Interviewer: The target is peptidyl-prolyl cis-trans isomerase C: MAKTAAAMHILVKEEKLALDLLEQLKNGGDFEKLAKKHSTCPSGKKGGHLGEFKQGQMVPAFDKVVFSCPELEPTGPLHTQFGYHIIKVLYRK

The starting antibody Fv, numbered sequentially along each chain, is: VH: QITLKESGPTLVKPTQTLTLTCTFSGFSLSNPDNFLSWIRQPPGKALEWLALIVSTDENLNNPSLKSRLTVTKDTSKNQVVLTMTNMDPVDTATYYCARQEDLFNFDYWGQGTLVTVSS VL: DIQMTQSPSSLSTSVGDRVTITCRASQGIAQGVAWYQQKPGKAPKLLIYIDDKLQSGVASRFSGSGSGTDFTFTISSLQPEDVATYFCQQILPFRSTFGQGTKLEIK

This is the structural model for those sequences.
Amino acid sequence: MAKTAAAMHILVKEEKLALDLLEQLKNGGDFEKLAKKHSTCPSGKKGGHLGEFKQGQMVPAFDKVVFSCPELEPTGPLHTQFGYHIIKVLYRK
Amino acid sequence: QITLKESGPTLVKPTQTLTLTCTFSGFSLSNPDNFLSWIRQPPGKALEWLALIVSTDENLNNPSLKSRLTVTKDTSKNQVVLTMTNMDPVDTATYYCARQEDLFNFDYWGQGTLVTVSS
Amino acid sequence: DIQMTQSPSSLSTSVGDRVTITCRASQGIAQGVAWYQQKPGKAPKLLIYIDDKLQSGVASRFSGSGSGTDFTFTISSLQPEDVATYFCQQILPFRSTFGQGTKLEIK
């Protein structure tokens, strides 16, 4: 079955910052504002939104988290060759 | 001043392995903000991204090419090497190496090298 | 992968004219679109990134706009040196796809 997800992420270079941001998000912090302030990915300028994508379109480690983690819950940090990701899946279909 | 240049054979036969070298200057892959990719363009067709090289040992290859691609780097020489096995005439293309900073779009490109795959 | 479809495939117009090229994505693009210029036998040159940001050293007659699935590249007043192929690029994190290009010529 083909699967599609919509998600947001924040990418930072340091694990300490990723852990701090994840704590803030779990305590009700604004994902879009934190993404705009801290994310090193171009999507950060748009609040961290990645839009919709199909399973397999992202790097493998990122893809696994997106299609297994709880929806609407900030999840991470996920370490990839690009740094540390905080991911929030908006929906899967 | 940032420059990149591709070098290697311009003619290979089907089934042979292609080896291309990108020699660059003006930036370092030891800087985690710098990324380098191999990209190809078949004559008259769209560009196709092949592989992303980062400052760590983990590289990302285009999954449509499966395990045909190997990318290695020599940071002491500012070189990145693309190896592509089992070449086929459909792989005929101009091959580029290109840099991007902080995962933004490709801001510096090499001149490209045309590789023809023919019997 | 996200398909990027450009229109028109070719365009012939006059110096001084406004040029508009469109790029349509097969699904919504939240991260941004880039635009490149490529002259025959040369490597691509980045002009516009993240939809509408002008790359350093690029003339202000070039601009971009759009959102969702529809993106537009504009040359406000065509110059002789703008004869080239133009193409768009989308980024999902860490993977890129490119449009097939629009060949721009002067009448």
């Amino acid at each position: 079955m083909a699967k599609t997800a919509a998600a947001m992420h924040i990418l930072v270079k340091e694990e300490k910052l990723a852990l701090d941001l994840l704590e803030q998000l779990k305590n009700g912090g604004d994902f879009e504002k934190l993404a705009k302030k801290h994310s090193t990915c171009p999507s950060g300028k748009k609040g961290g939104h990645l839009g919709e994508f199909k399973q397999g379109q992202m790097v493998p480690a990122f893809d696994k988290v997106v299609f297994s983690c709880p929806e609407l819950e900030p999840t991470g940090p996920l370490h990839t060759q690009f740094g540390y990701h905080i991911i929030k899946v908006l929906y899967r279909k | 001043q940032i420059t990149l240049k591709e070098s290697g054979p311009t003619l290979v036969k089907p089934t042979q392995t292609l080896t291309l070298t990108c020699t660059f200057s003006g930036f370092s892959l030891s800087n985690p903000d710098n990324f380098l990719s191999w990209i190809r363009q078949p004559p008259g067709k769209a560009l196709e991204w092949l592989a992303l090289i980062v400052s760590t040992d983990e590289n990302l290859n285009n999954p449509s090419l499966k395990s045909r691609l190997t990318v290695t780097k020599d940071t002491s020489k500012n070189q990145v090497v693309l190896t592509m096995t089992n070449m086929d005439p459909v792989d005929t293309a101009t091959y580029y190496c290109a840099r991007q900073e902080d995962l933004f779009n490709f801001d510096y490109w090499g001149q490209g090298t045309l590789v023809t795959v023919s019997s | 992968d996200i398909q990027m479809t450009q229109s028109p495939s070719s365009l012939s117009t006059s110096v001084g004219d406004r040029v508009t090229i469109t790029c349509r994505a097969s699904q919504g693009i939240a991260q941004g679109v880039a635009w490149y210029q490529q002259k025959p036998g040369k490597a691509p040159k980045l002009l516009i990134y993240i939809d509408d940001k002008l790359q350093s050293g690029v003339a202000s007659r070039f601009s971009g706009s759009g959102s969702g699935t529809d993106f537009t590249f504009t040359i406000s007043s065509l110059q002789p040196e703008d004869v080239a192929t133009y193409f768009c690029q989308q980024i999902l994190p860490f993977r890129s796809t490119f449009g097939q290009g629009t060949k721009l010529e002067i009448k």

Nothing here is measured in a lab: the structures, and the verdict on each mutation, come from a prediction model.

The first candidate changes heavy-chain leucine 103 to arginine. What happens?

Designer: The leucine rests against the target's Phe82. Arginine scores below the starting design, which remains the parent. No reliable binding pose emerges, so I can only infer that a long, charged side chain is a poor partner for that aromatic ring.

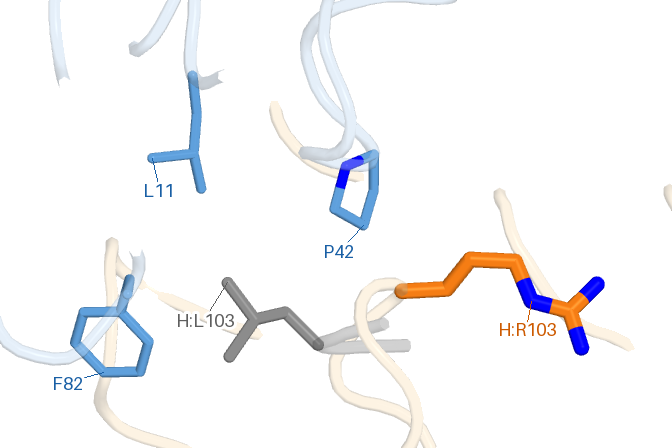
Heavy-chain leucine 103 to arginine, with the old side chain in gray, the new one in orange, and target Leu11, Pro42 and Phe82 in blue. In every panel, a dashed line is a polar contact in that particular model; the text follows the consensus of the predictions, so the two can differ.

Interviewer: And heavy-chain leucine 103 to asparagine?

Designer: Replacing the same Phe82 contact with a small amide is predicted to be deleterious, again with an uncertain pose. Asparagine is uncharged, so the shared problem may be the loss of hydrophobic surface.

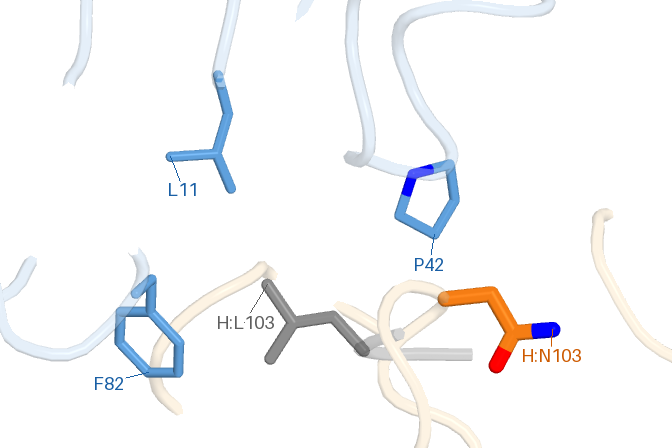
Heavy-chain leucine 103 to asparagine, near target Leu11, Pro42 and Phe82.

Interviewer: What about heavy-chain valine 54 to threonine?

Designer: The valine touches target Gln81 and Phe82. This candidate scores above the parent and takes its place. Thr54 keeps only the Gln81 contact, and heavy-chain Thr56 now meets Gln81 too. Threonine has valine's shape with a hydroxyl replacing a methyl, which probably suits the polar glutamine.

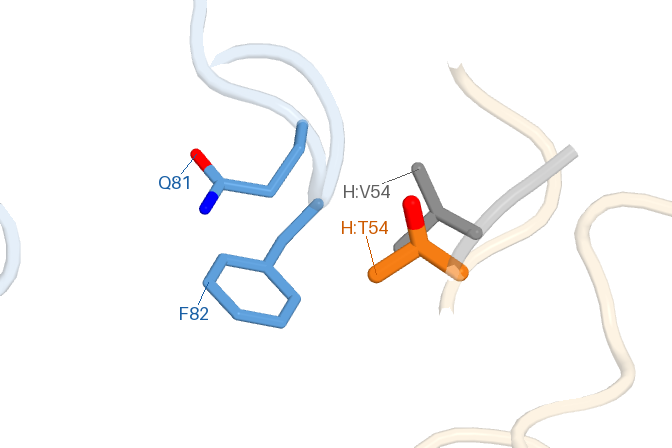
Heavy-chain valine 54 to threonine, beside target Gln81 and Phe82.

Interviewer: How does heavy-chain threonine 56 to aspartate fare together with light-chain glutamine 31 to phenylalanine?

Designer: Thr56 has that contact with target Gln81, while Gln31 lies against target Ser43 and Leu50. The pair scores far below the parent and yields no trustworthy pose. The new charge, the bulky ring or both could be responsible.

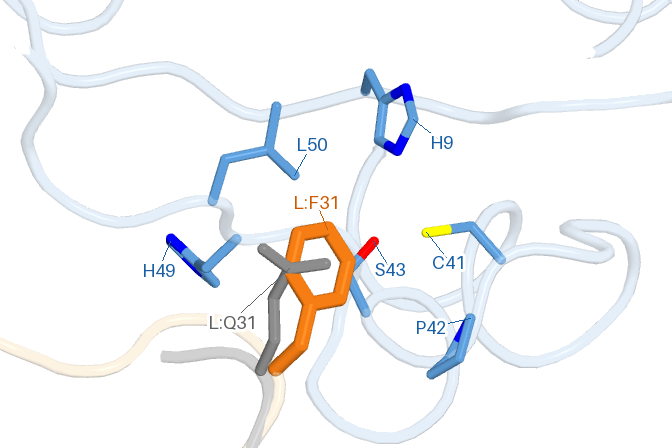
Light-chain glutamine 31 to phenylalanine, overlaid on the parent's pose near target Pro42, Ser43 and Leu50.

Interviewer: And light-chain glutamine 31 to tryptophan, alone?

Designer: Here too the starting contacts are target Ser43 and Leu50, and the mutation is predicted to be deleterious. Tryptophan keeps both and adds target Cys41 and Pro42, so the contacts don't explain the drop. Perhaps the site prefers a polar side chain.

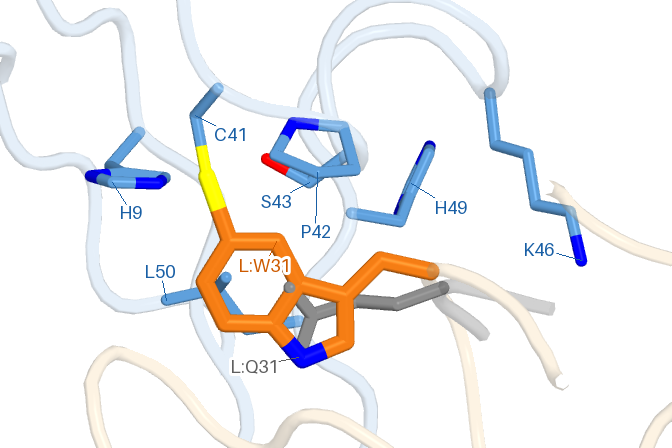
Light-chain glutamine 31 to tryptophan, with target Cys41, Pro42, Ser43 and Leu50.

Interviewer: What does heavy-chain leucine 103 to tyrosine do?

Designer: In the current parent, the leucine touches target Pro42 and Phe82. Tyrosine scores below it. The ring loses Phe82 and only grazes Pro42, although other binder residues gain contacts with target Cys41, Pro42 and Lys45. Leucine's shape probably matters here, along with its nonpolar character.

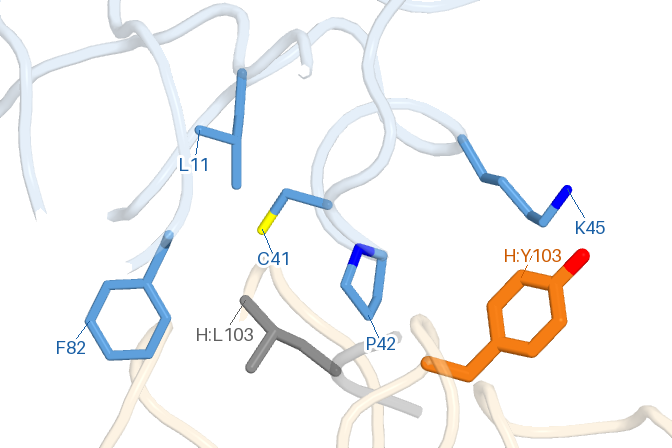
Heavy-chain leucine 103 to tyrosine, with target Cys41, Pro42, Lys45 and Phe82.

Interviewer: Suppose heavy-chain phenylalanine 35 to proline comes with heavy-chain leucine 103 to valine.

Designer: Both original residues lean on target Phe82. The combination is predicted to be strongly deleterious, and its pose is uncertain. Shrinking both may leave Phe82 poorly covered, and proline may distort the loop, but their effects can't be separated.

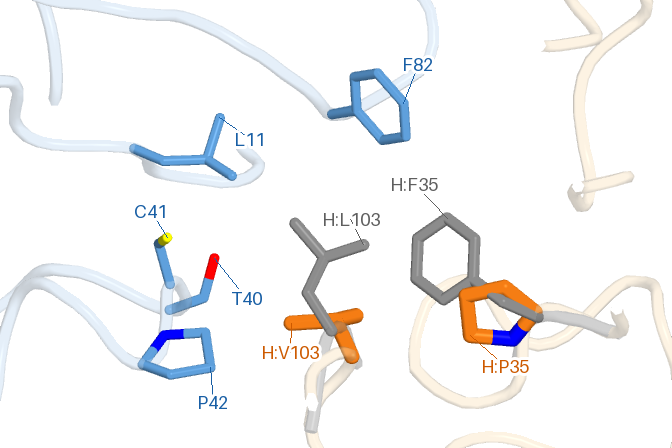
Heavy-chain phenylalanine 35 to proline and leucine 103 to valine, overlaid on the parent's pose near target Pro42 and Phe82.

Interviewer: How about light-chain isoleucine 50 to glutamate?

Designer: The isoleucine lies along target Lys45. Glutamate scores below the parent. It forms a salt bridge with Lys45 and touches target Pro42, but heavy-chain Asp102 loses its salt bridge to target Lys13. The new ion pair may not repay that loss and the cost of stripping water from a charge.

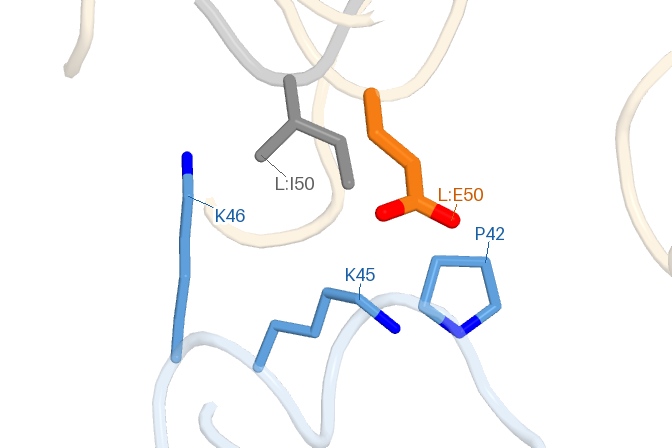
Light-chain isoleucine 50 to glutamate, near target Pro42, Lys45 and Lys46.

Interviewer: Take two heavy-chain mutations together, aspartate 33 to serine and leucine 60 to threonine.

Designer: Asp33 forms a salt bridge with target Lys13, and Leu60 touches target Val59. The pair is predicted to be beneficial and joins Thr54 in the new parent. Ser33 hardly reaches Lys13, while Thr60 hydrogen-bonds to target Gln81 and Thr54 to that residue's backbone. Heavy-chain Asp102 and Leu103 pick up target Thr40 and Cys41, respectively, though light-chain contacts with target His49 and Glu52 disappear. The bonds around Gln81 plausibly help, but neither mutation can be credited alone.

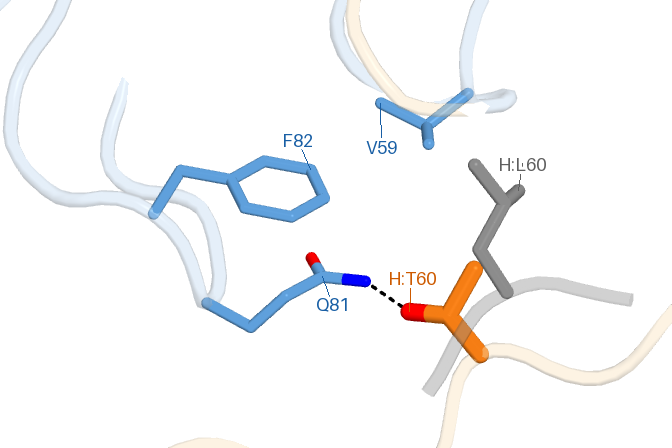
Heavy-chain leucine 60 to threonine, with target Val59, Gln81 and Phe82.

Interviewer: What follows from light-chain phenylalanine 94 to isoleucine?

Designer: The ring nestles among target Met58, Val59, Phe62, Phe82 and His85. This candidate scores far below the parent. Isoleucine retains only Val59 and Phe82, and losses elsewhere include heavy-chain Thr54's hydrogen bond. A smaller, branched side chain probably cannot fill this largely hydrophobic hollow.

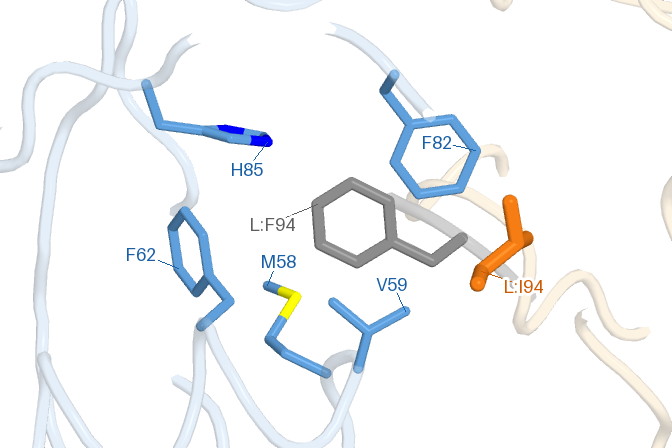
Light-chain phenylalanine 94 to isoleucine, among target Met58, Val59, Phe62, Phe82 and His85.

Interviewer: And heavy-chain phenylalanine 35 to leucine with heavy-chain threonine 54 to serine?

Designer: Phe35 touches target Phe82, while Thr54 rests on target Gln81 and hydrogen-bonds to its backbone. Together the mutations score below the parent. Leu35 still reaches Phe82, and Ser54 keeps the bond but loses the packing. Light-chain Gln27 regains its bond to target Glu52. The smaller side chains may fit less snugly, though either could account for the result.

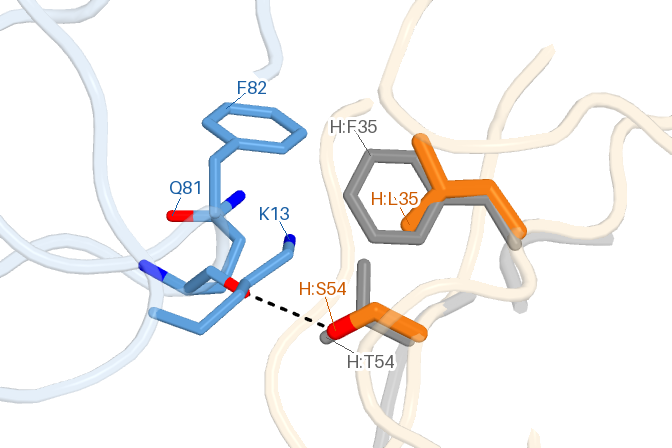
Heavy-chain phenylalanine 35 to leucine and threonine 54 to serine, with target Lys13, Gln81 and Phe82.

Interviewer: What happens with light-chain proline 93 to glycine?

Designer: Proline sits against target Leu50 and Met58. Glycine is predicted to be beneficial and is carried forward. It merely brushes Met58, light-chain Phe94 loses target Phe62 and His85, and heavy-chain Leu103 loses target Cys41. These contacts don't explain the gain, though a more flexible backbone might let the loop settle with less strain.

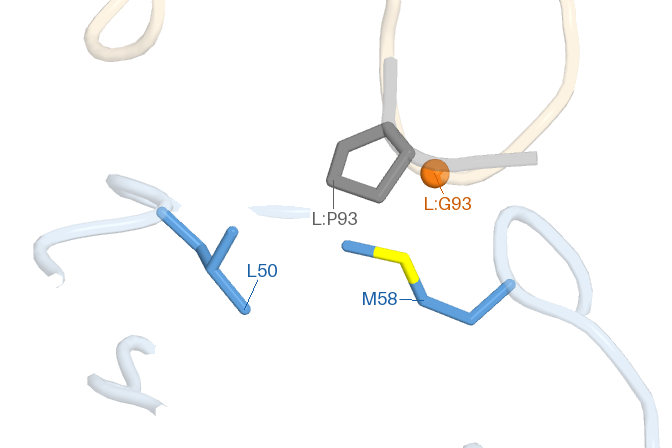
Light-chain proline 93 to glycine, beside target Leu50 and Met58.

Interviewer: How does heavy-chain leucine 52 to phenylalanine compare?

Designer: Leu52 is another partner of target Phe82. The mutation is predicted to be strongly deleterious. The new ring still touches Phe82, and heavy-chain Leu103 regains target Cys41, but heavy-chain Thr54 loses its contact with Phe82 and heavy-chain Asp102 leaves target Thr40. The extra bulk may crowd an already filled space.

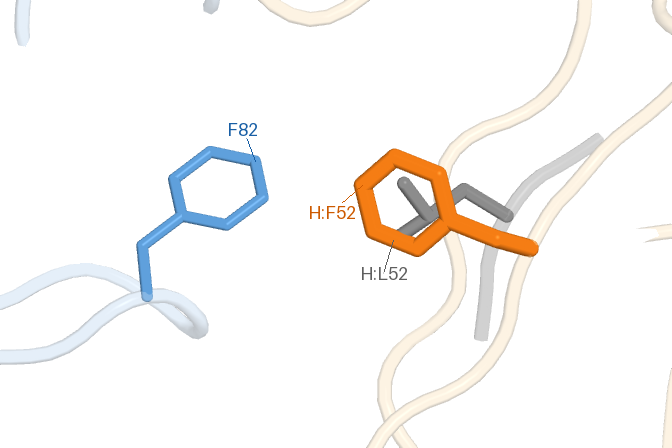
Heavy-chain leucine 52 to phenylalanine, beside target Phe82.

Interviewer: And heavy-chain glutamate 58 to lysine?

Designer: Glutamate lies against target Gln81. With lysine, the candidate scores far below the parent. That contact persists, while heavy-chain Pro32 loses its backbone hydrogen bond to target Lys13. The local contacts hardly explain so large a drop; reversing the charge may be unfavorable against this lysine-rich target.

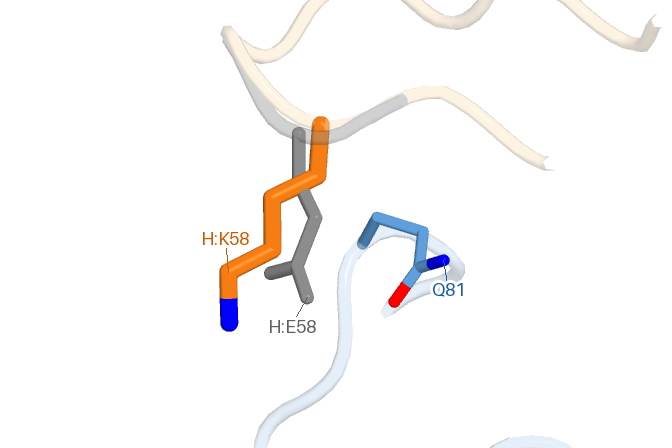
Heavy-chain glutamate 58 to lysine, beside target Gln81.

Interviewer: What about light-chain leucine 92 to tyrosine with light-chain phenylalanine 94 to tyrosine?

Designer: Leu92 touches target Phe53 and Gln57, and Phe94 meets target Met58, Val59 and Phe82. The pair is predicted to be deleterious. All those contacts survive, and Tyr92 adds hydrogen bonds to target Gln57 and the backbone of target Glu52, so the contacts give no clear cause. Burying Tyr94's hydroxyl could be costly, but this candidate doesn't isolate it.

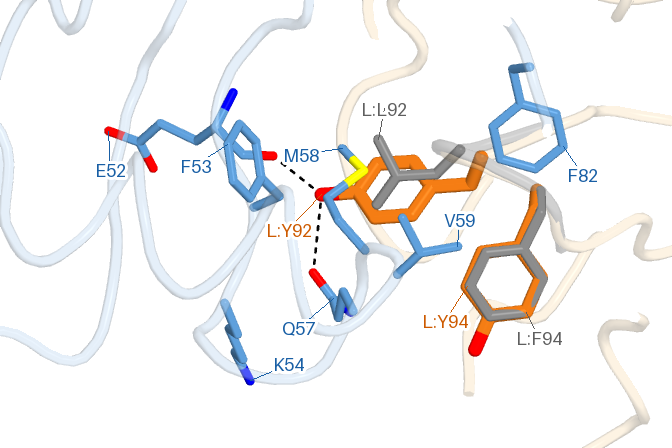
Light-chain leucine 92 to tyrosine and phenylalanine 94 to tyrosine, with target Glu52, Phe53, Gln57, Met58, Val59 and Phe82.

Interviewer: How does light-chain glutamine 27 to threonine fare?

Designer: In this parent, glutamine hydrogen-bonds to target Gln57 and the backbone of target Glu52. Threonine scores below it. Both bonds vanish, leaving a glancing contact with Glu52, although light-chain Phe94 regains target His85. Threonine is probably too short to span the gap.

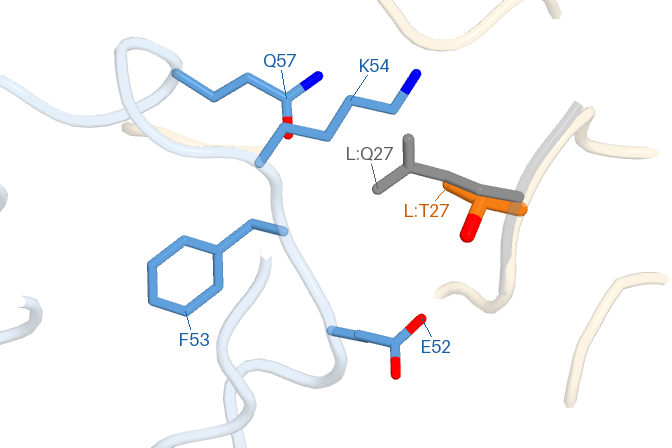
Light-chain glutamine 27 to threonine, near target Glu52, Phe53, Lys54 and Gln57.

Interviewer: And light-chain glutamine 31 to leucine?

Designer: Gln31 now touches only target Leu50. Leucine is predicted to be deleterious. It reaches target Ser43 as well as Leu50, light-chain Phe94 regains target Phe62, and heavy-chain Asp102 loses target Thr40. As with tryptophan, extra local contact brings no benefit, which suggests a polar amide suits this spot.

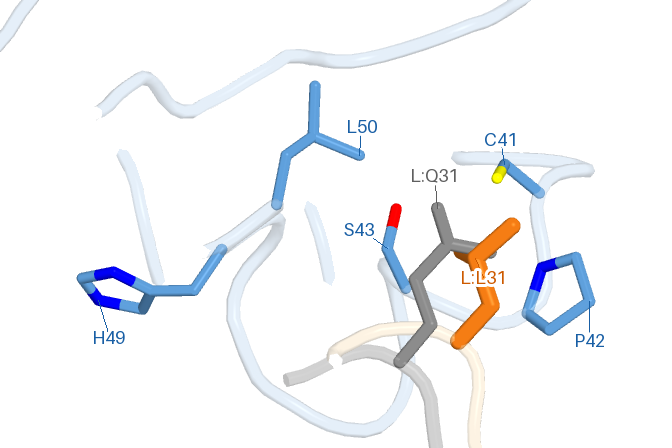
Light-chain glutamine 31 to leucine, with target Ser43, His49 and Leu50.

Interviewer: Which candidate ranks highest overall?

Designer: The one combining heavy-chain aspartate 33 to serine, valine 54 to threonine and leucine 60 to threonine with light-chain proline 93 to glycine. It scores far above the starting design, with a confidently predicted interface.

Its sequence is: VH: QITLKESGPTLVKPTQTLTLTCTFSGFSLSNPSNFLSWIRQPPGKALEWLALITSTDENTNNPSLKSRLTVTKDTSKNQVVLTMTNMDPVDTATYYCARQEDLFNFDYWGQGTLVTVSS VL: DIQMTQSPSSLSTSVGDRVTITCRASQGIAQGVAWYQQKPGKAPKLLIYIDDKLQSGVASRFSGSGSGTDFTFTISSLQPEDVATYFCQQILGFRSTFGQGTKLEIK

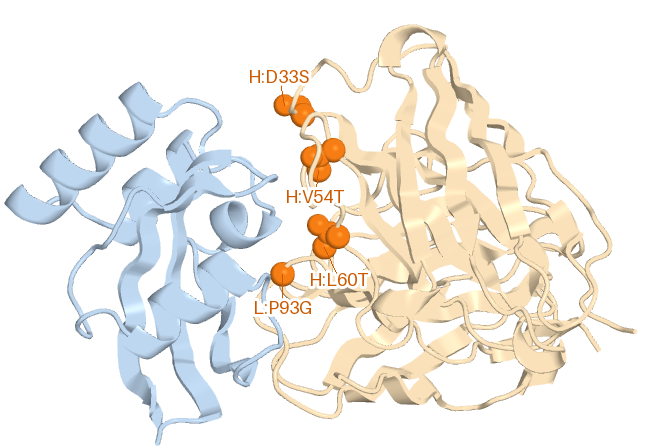
The whole complex, with the target in pale blue, the binder in pale orange, and side chains that differ from the start as orange spheres.

Interviewer: So what does this target want from a binder?

Designer: The predictions favor a closely fitted hydrophobic cluster around target Phe82, made of heavy-chain Phe35, Leu52 and Leu103 plus light-chain Phe94, whose ring also covers target Met58 and Val59. Next to it, target Gln81 suits polar partners: heavy-chain threonines at 54, 56 and 60, and glutamate at 58. On the light chain, they favor glutamine's reach at 27, its polarity at 31, and glycine over proline at 93.

The top candidate also keeps modelled salt bridges from heavy-chain Asp102 to target Lys13 and from light-chain Asp51 to target Lys46, and heavy-chain Phe104 covers target Cys41, Pro42 and Lys45, though none of these binder positions is varied.

The predictions argue most strongly against an aromatic ring at heavy-chain 52, a positive charge at heavy-chain 58 and losing the ring at light-chain 94. They also disfavor polar or bulkier replacements at heavy-chain 103, hydrophobic ones at light-chain 31, and an acid in place of light-chain Ile50. Against this target, added contacts alone are a poor guide to predicted binding, so match each side chain's size and polarity to its site.